# Editing a minibinder against an Enterobacterales carrier domain-containing protein

The target is a carrier domain-containing protein from Enterobacterales.

Target sequence: MEKLEEIKDFLSREIMIAMYMTPDELDQDTLFSSYGLESVTLTKIVVNINKRFLINLSVQDILPYQSVNKAANFIHSILEGKIS

Starting binder sequence: SPLTPEEFIAALGEIIRKLQRAVQRLVRIIAQLEEDESLSPEEREEIIEIIREIMRGLREIIRELEELIARIEASQ

The two are predicted to dock like this:
């Protein structure tokens, strides 16, 4: 099973790449909107989440979980089968 | 007349949204520069680095304004 930290690292890297950020700029509790992350970029990240973890999330599924920590916990719960 | 705390928070929120939109525009500009064959690789990287530093500054201001809002809300 995917460890929670692996999910956090993946999301952090996706955001840093998309937003041209260095690691010192990223805080795992900061809201995505605070980075200036727009919906089209979030859609692209969700596609990459689905490919990496072999799941089928929509942007709507992620909207309540708008930080690295919140999104990673949600994805982890799906992979553990607790929401299925 | 002076602003209520709620009106002041709303004004700060509008500033934050404008700064977020500025960051979004700068991300699009970098994407355009990466595709611009009229620039040398050295010129392109120099301009992109300046834009990265501008975005870093904007994100710091956003964070500071969000912290200010949080402090005002905590004092209510």
């Amino acid at each position: 099973m995917e460890k929670l930290e692996e999910i956090k690292d993946f999301l952090s890297r996706e955001i840093m790449i998309a937003m041209y950020m260095t690691p010192d700029e990223l805080d795992q509790d900061t809201l995505f909107s605070s980075y200036g992350l727009e919906s089209v970029t979030l859609t692209k990240i969700v596609v990459n989440i689905n490919k990496r973890f072999l799941i089928n999330l929509s942007v709507q599924d992620i909207l309540p979980y708008q930080s690295v920590n919140k999104a990673a916990n949600f994805i982890h719960s799906i992979l553990e089968g607790k929401i299925s | 007349s002076p602003l209520t705390p709620e009106e002041f928070i709303a004004a700060l929120g509008e500033i934050i949204r404008k700064l977020q939109r500025a960051v979004q525009r700068l991300v699009r500009i970098i994407a355009q520069l990466e595709e611009d064959e009229s620039l040398s690789p050295e010129e392109r990287e120099e301009i992109i680095e300046i834009i990265r530093e501008i975005m870093r500054g904007l994100r710091e201001i956003i964070r500071e304004l969000e912290e200010l809002i949080a402090r005002i809300e905590a004092s209510q």

All structures and changes in binding described here are computed predictions, unconfirmed by measurement.

## 1. I30A/M55L

Binder I30, on helix 1, and M55, on helix 2, both rest against target Y20. Predicted binding after I30A/M55L is improved, and this candidate becomes the working design.

A30 still meets target Y20, now joined by binder I48, while L55 only grazes target M19, Y20 and E25. Binder R56 loses its salt bridge to target E25. Smaller side chains may let the tyrosine settle between the helices, though neither edit can be credited alone.

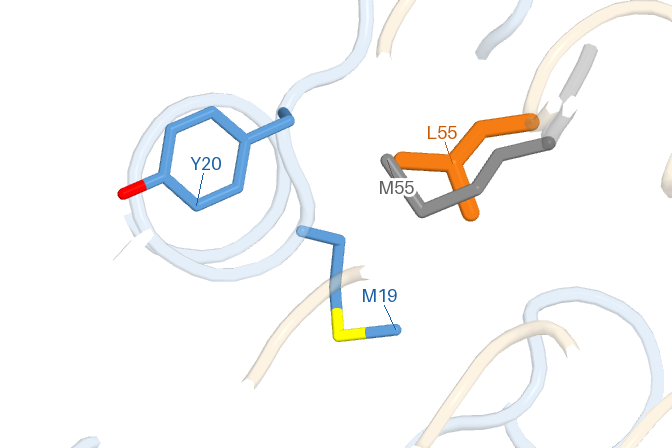
M55L near target M19 and Y20, with the old side chain gray, the new one orange and target residues blue. These views use one predicted model apiece and draw its polar contacts as dashes; the description keeps to bonds found in a majority of the models.

## 2. E34H/E66Q

On helix 1, binder E34 lies against target Y20 and hydrogen-bonds to it; on helix 2, E66 hydrogen-bonds to target S34. When introduced, E34H/E66Q impairs predicted binding and is set aside.

Q66 keeps its bond, whereas H34 scarcely reaches the tyrosine. That lost contact is the likelier cause, although the edits are not separated.

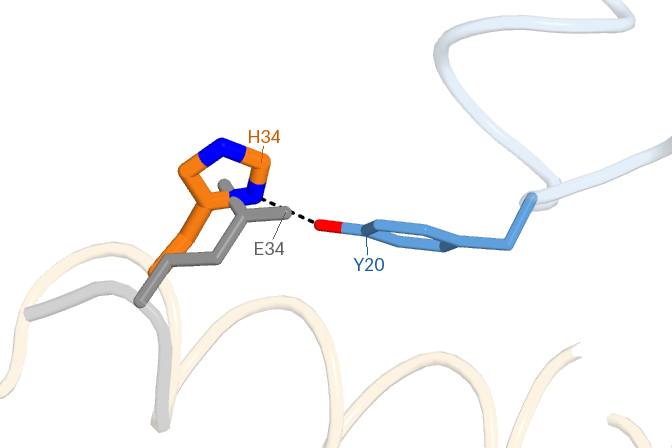
E34H beside target Y20.

## 3. R28A

Binder R28, on helix 1, forms a salt bridge with target E38. Provided R28A is present, the binder's hold is expected to tighten, so the edit is carried forward.

A28 makes no lasting contact with the target, and the contacts do not explain the gain. A modelled salt bridge need not be a net benefit.

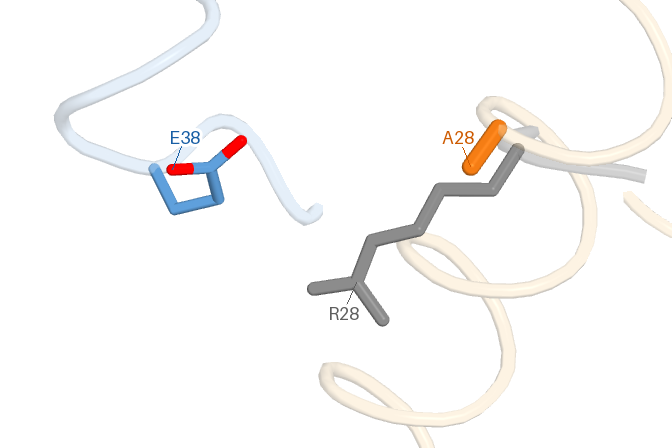
R28A beside target E38.

## 4. E60R

Binder E60, on helix 2, has no consistent partner on the target. When E60R is applied, predicted binding stays about the same, and the working design keeps E60.

R60 finds no partner either, which probably explains why reversing the charge matters so little.

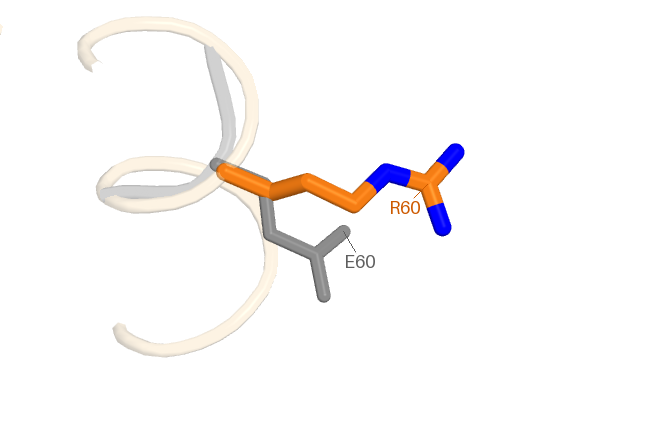
E60R, with no target residue near enough to draw.

## 5. A31L/R59I

The backbone of binder A31, on helix 1, hydrogen-bonds to target Y20. R59, on helix 2, bonds to the backbone of target M19 and Y35, leans on M21 and Y35, and pairs with E25. With A31L/R59I, predicted affinity is greatly diminished.

The candidate cannot be placed reliably on the target. Isoleucine cannot supply arginine's polar bonds, and leucine may crowd the tyrosine; either could be responsible.

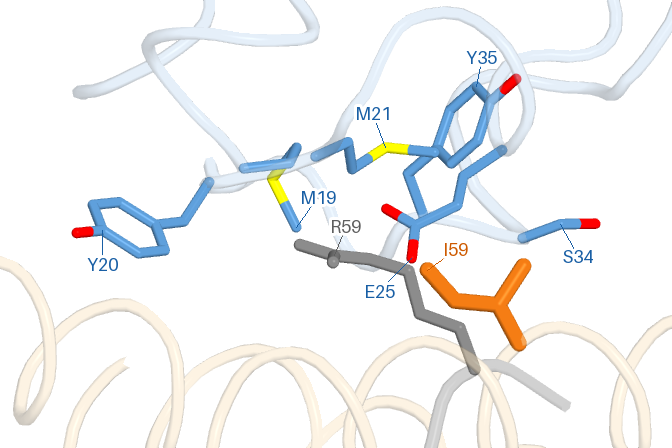
R59I among target M19, Y20, M21, E25, S34 and Y35.

## 6. V27S

Binder V27, on helix 1, nestles against target M19 and Y20. When V27S is introduced into the working design, modelled binding declines sharply.

S27 touches target M19 and bonds to its backbone but loses Y20. Binder Q24 and R56 trade polar contacts, R52 gains one and A31 loses one. The new bonds apparently cannot replace valine's nonpolar packing.

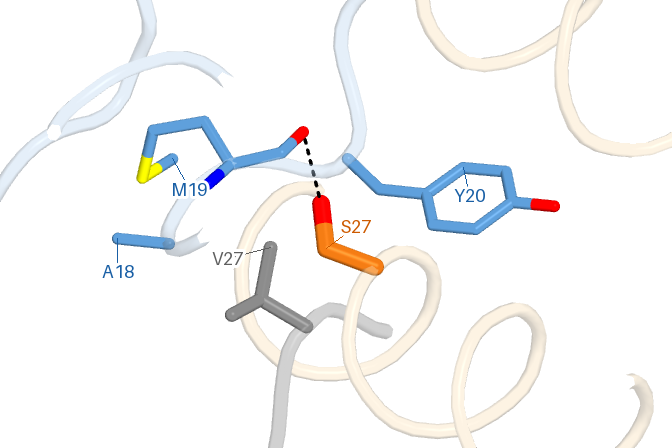
V27S near target A18, M19 and Y20.

## 7. R56E

Binder R56, on helix 2, hydrogen-bonds to target T22, forms a salt bridge with D24 and lies along E25. Predicted binding after R56E is reduced.

E56 retains only the contact with target E25. The likely cost is losing the polar bonds while bringing negative charge to an acidic patch.

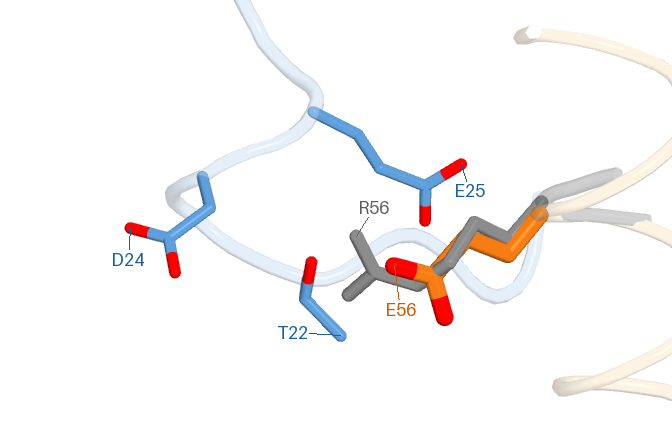
R56E facing target T22, D24 and E25.

## 8. A30L/L55E

Binder A30 sits against target Y20, and L55 brushes target M19 and Y20. Introducing A30L/L55E severely impairs predicted binding.

No dependable model of the complex emerges. Leucine may take up room the tyrosine needs, and glutamate may place a charge in nonpolar surroundings.

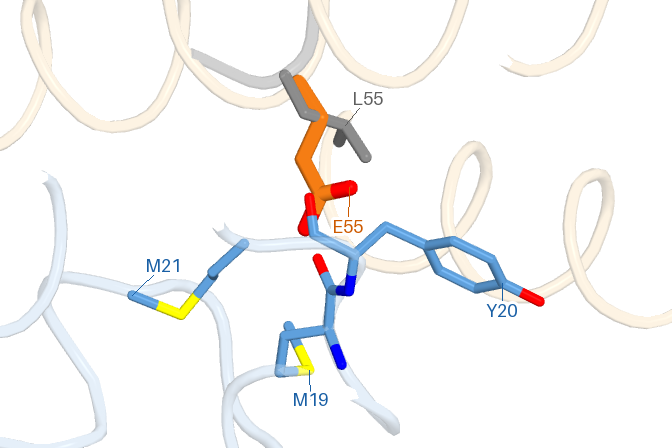
L55E, laid onto the earlier design's pose, near target M19, Y20 and M21.

## 9. Q24K/A30I

Binder Q24, on helix 1, hydrogen-bonds to the backbone of target G36 and touches E38, while binder A30 meets target Y20. With Q24K/A30I present, the binder's hold is expected to loosen greatly.

The binder's placement is uncertain, so new contacts cannot be read. Lysine might seem suited to target E38, but a lost backbone bond or added bulk at position 30 could outweigh any attraction.

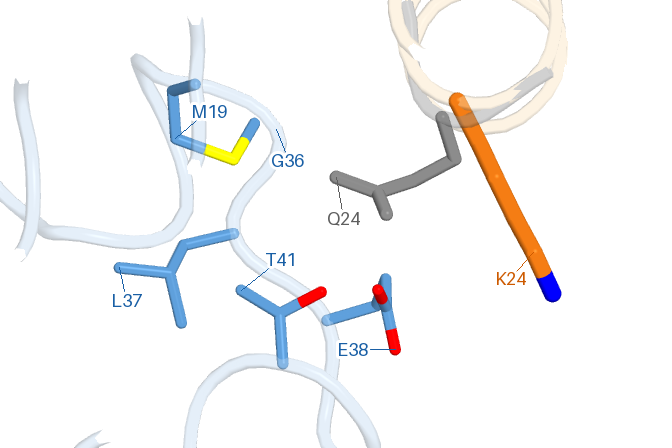
Q24K near target G36, L37, E38 and T41.

## 10. A31E/L55G

Binder A31 bonds through its backbone to target Y20, and L55 only skims target M19 and Y20. When A31E/L55G is applied, binding is predicted to strengthen, and both edits enter the working design.

E31 lies against target Y20 and forms a salt bridge with K44. G55 makes no persistent contact, and binder R59 loses its bonds to the target backbone. The gain could reflect the new charge pair, extra room at position 55, or both.

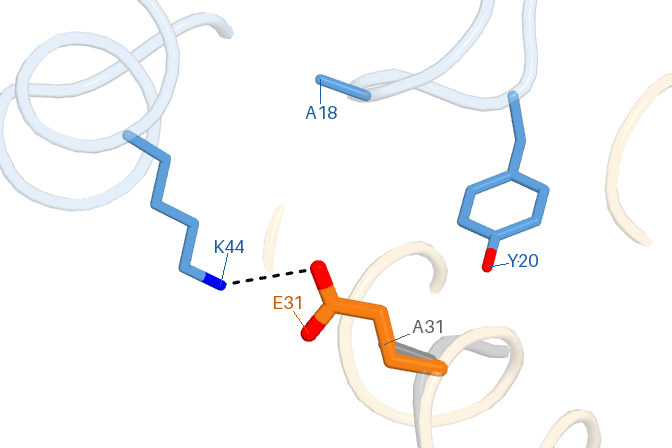
A31E near target A18, Y20 and K44.

## 11. V23W

Binder V23, on helix 1, fits against target G36. With V23W, computed affinity falls far below that of the working design.

W23 contacts target M19 and Y20 instead. Glycine allows a close approach, and the large indole probably cannot fit where valine does.

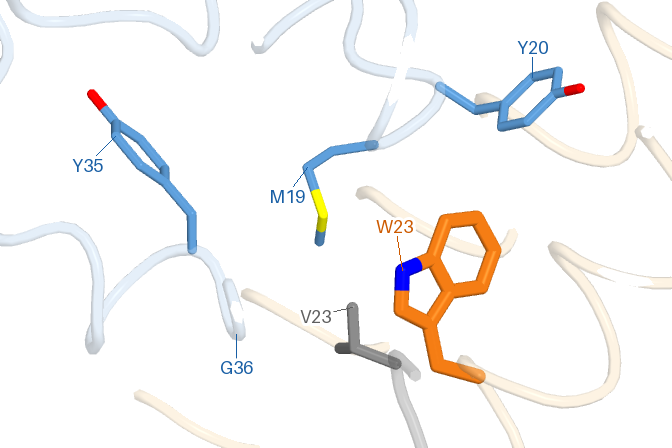
V23W among target M19, Y20, Y35 and G36.

## 12. Q20M/R56M

Binder Q20, on helix 1, bonds to the backbone of target S33 and touches G36; binder R56 engages target T22, D24 and E25. When Q20M/R56M is introduced, predicted binding declines steeply.

M20 rests on target S33 and M56 on target E25, but the polar bonds are gone. Side chains of similar reach seem insufficient without them, though each edit's share is unknown.

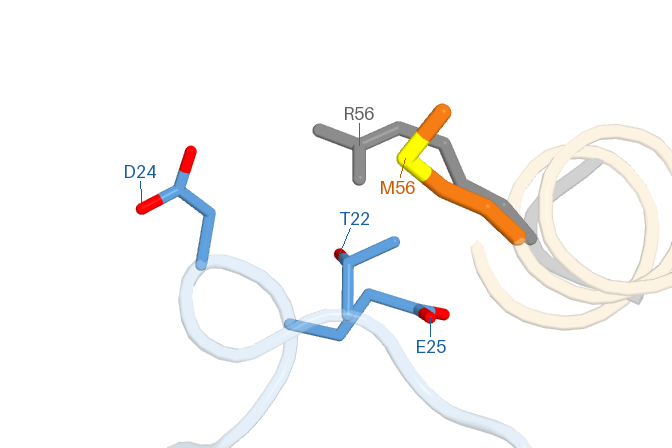
R56M facing target T22, D24 and E25.

## 13. Q24Y

Binder Q24 bonds to the backbone of target G36 and lies beside E38. Predicted binding after Q24Y is greatly reduced.

Y24 keeps the contact with target E38 but loses the hydrogen bond. A rigid ring probably cannot put a donor where glutamine's amide does.

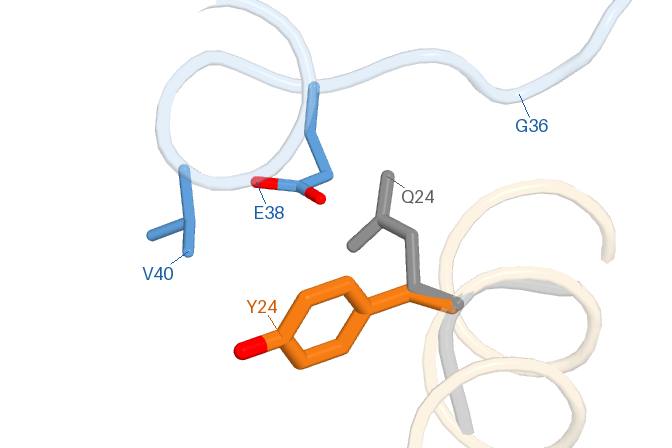
Q24Y near target G36, E38 and V40.

## 14. V23Q/E34V

Binder V23 contacts target G36, while E34 now only grazes target Y20. In this binder, V23Q/E34V strongly impairs modelled binding.

Q23 bonds to the backbone of target Y35, and V34 meets target Y20. Binder E31 gains a bond to that tyrosine but loses target K44, while binder Q20 and Q24 lose their contacts with target G36. The pair seems to disturb more than it adds.

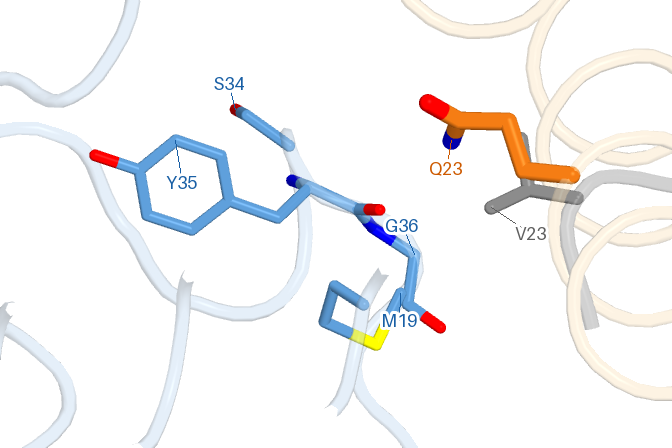
V23Q among target M19, S34, Y35 and G36.

## 15. Q24E

The amide of binder Q24 bonds to the backbone of target G36, next to E38. Provided Q24E is present, the binder's hold is expected to loosen.

E24 still touches target E38 but lacks the bond. Because the shape hardly changes, the missing donor and the neighboring like charges are the likely causes.

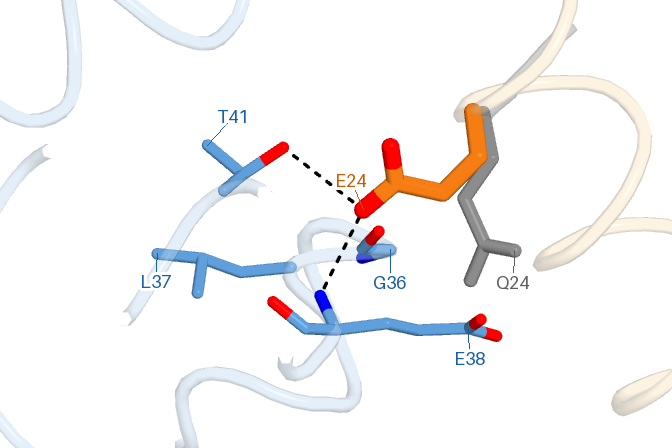
Q24E near target G36, L37, E38 and T41.

## 16. Q20H/R59E

Binder Q20 engages target S33 and G36, and R59 lies across target M21 and Y35 while pairing with E25. When Q20H/R59E is applied, binding is predicted to weaken drastically.

The modelled complex is too uncertain to interpret. Repulsion between binder E59 and target E25 is plausible, and histidine may also miss glutamine's backbone bond.

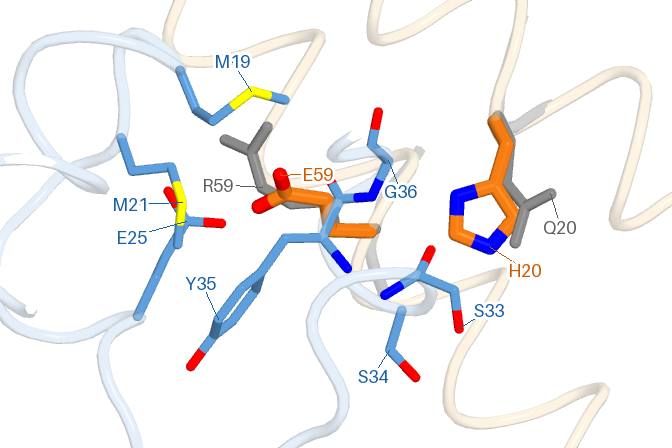
R59E and Q20H, laid onto the earlier design's pose, near target M21, E25, S33, Y35 and G36.

## 17. Q24N/A30I

Binder Q24 contacts target G36 and E38, and A30 adjoins target Y20. With Q24N/A30I, predicted affinity is much diminished.

N24 keeps the backbone bond and adds one to target E38, and binder E66 gains one to target S33. I30 touches target Y20, but binder I48 no longer does, and E31 loses its salt bridge. Bulk at position 30 or the shorter reach at 24 may shift the fit despite the added bonds.

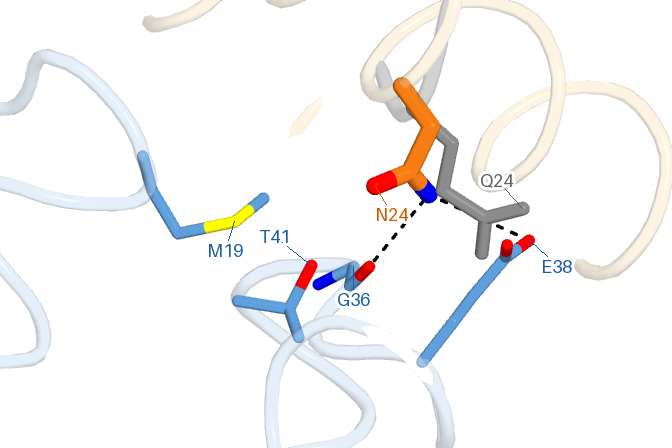
Q24N near target M19, G36, E38 and T41.

## 18. V23E

Binder V23 offers a small nonpolar surface to target G36. When V23E is introduced into the working design, computed binding declines sharply.

No trustworthy bound arrangement is found. Burying a carboxylate against the target's loop would probably cost it its water without supplying a countercharge.

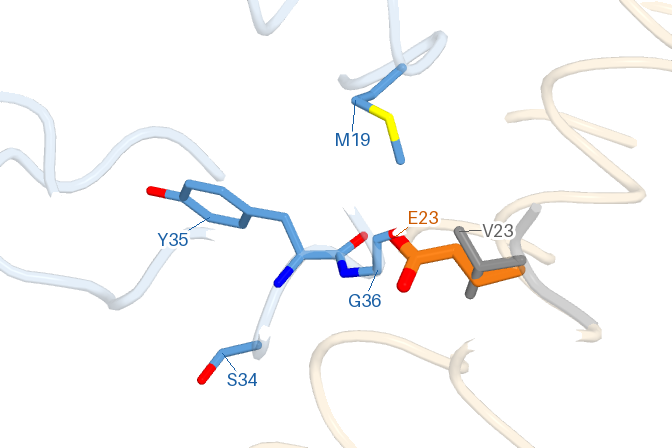
V23E, laid onto the earlier design's pose, near target M19, S34, Y35 and G36.

## 19. E31A/I50G

Binder E31 touches target Y20 and pairs with K44, while I50, on helix 2, has no regular target contact. Predicted binding after E31A/I50G is about unchanged, and the working design stands.

A31 only brushes the tyrosine, and G50 gains no partner. This suggests the salt bridge is dispensable, although the second edit prevents a clean test.

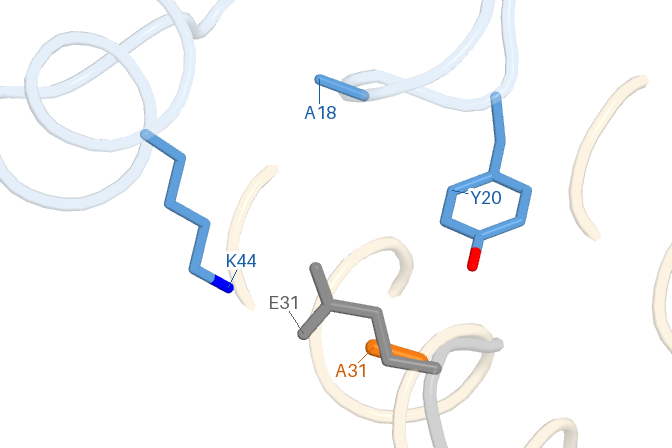
E31A near target A18, Y20 and K44.

## What the predictions favor

The best design is candidate 10, which carries R28A/I30A/A31E/M55G relative to the start and is predicted to bind far better, with a confidently modelled interface.

Final binder sequence: SPLTPEEFIAALGEIIRKLQRAVQRLVAIAEQLEEDESLSPEEREEIIEIIREIGRGLREIIRELEELIARIEASQ

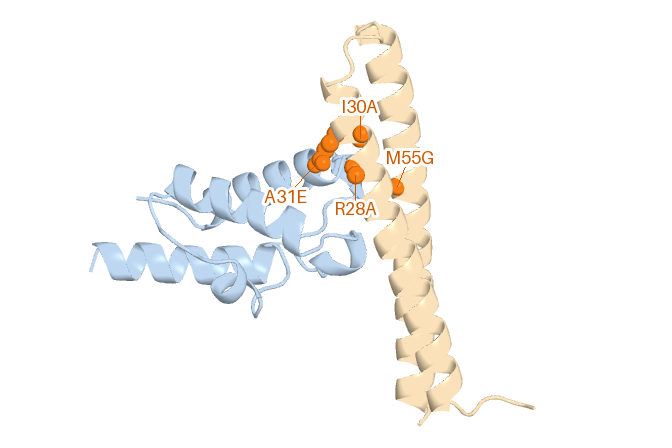
The whole final complex, with the target pale blue, the binder pale orange and side chains that differ from the start as orange spheres.

Around target M19 and Y20, the predictions favor nonpolar contact with room for the tyrosine. Binder V27, A30, E31, I48 and R52 line this site. Position 27 prefers valine to serine, and small residues at 30 and 55 accompany gains, though only in paired edits.

Along target S33 to E38, they favor a compact nonpolar valine at binder position 23 and glutamine at 24, bonding to the target backbone. Binder Q20 makes a similar bond, while I62 and E66 meet target S34. At position 28, alanine is preferred to arginine.

Facing target D24 and E25, they favor the binder's arginines at 56 and 59, with only R56 tested alone.

The predictions argue against bulk or polarity at binder position 23, replacing Q24, and acid at 56. Paired edits also caution against enlarging A30 or giving up Q20 or R59. An extra hydrogen bond is a poor trade when it disturbs the surrounding fit.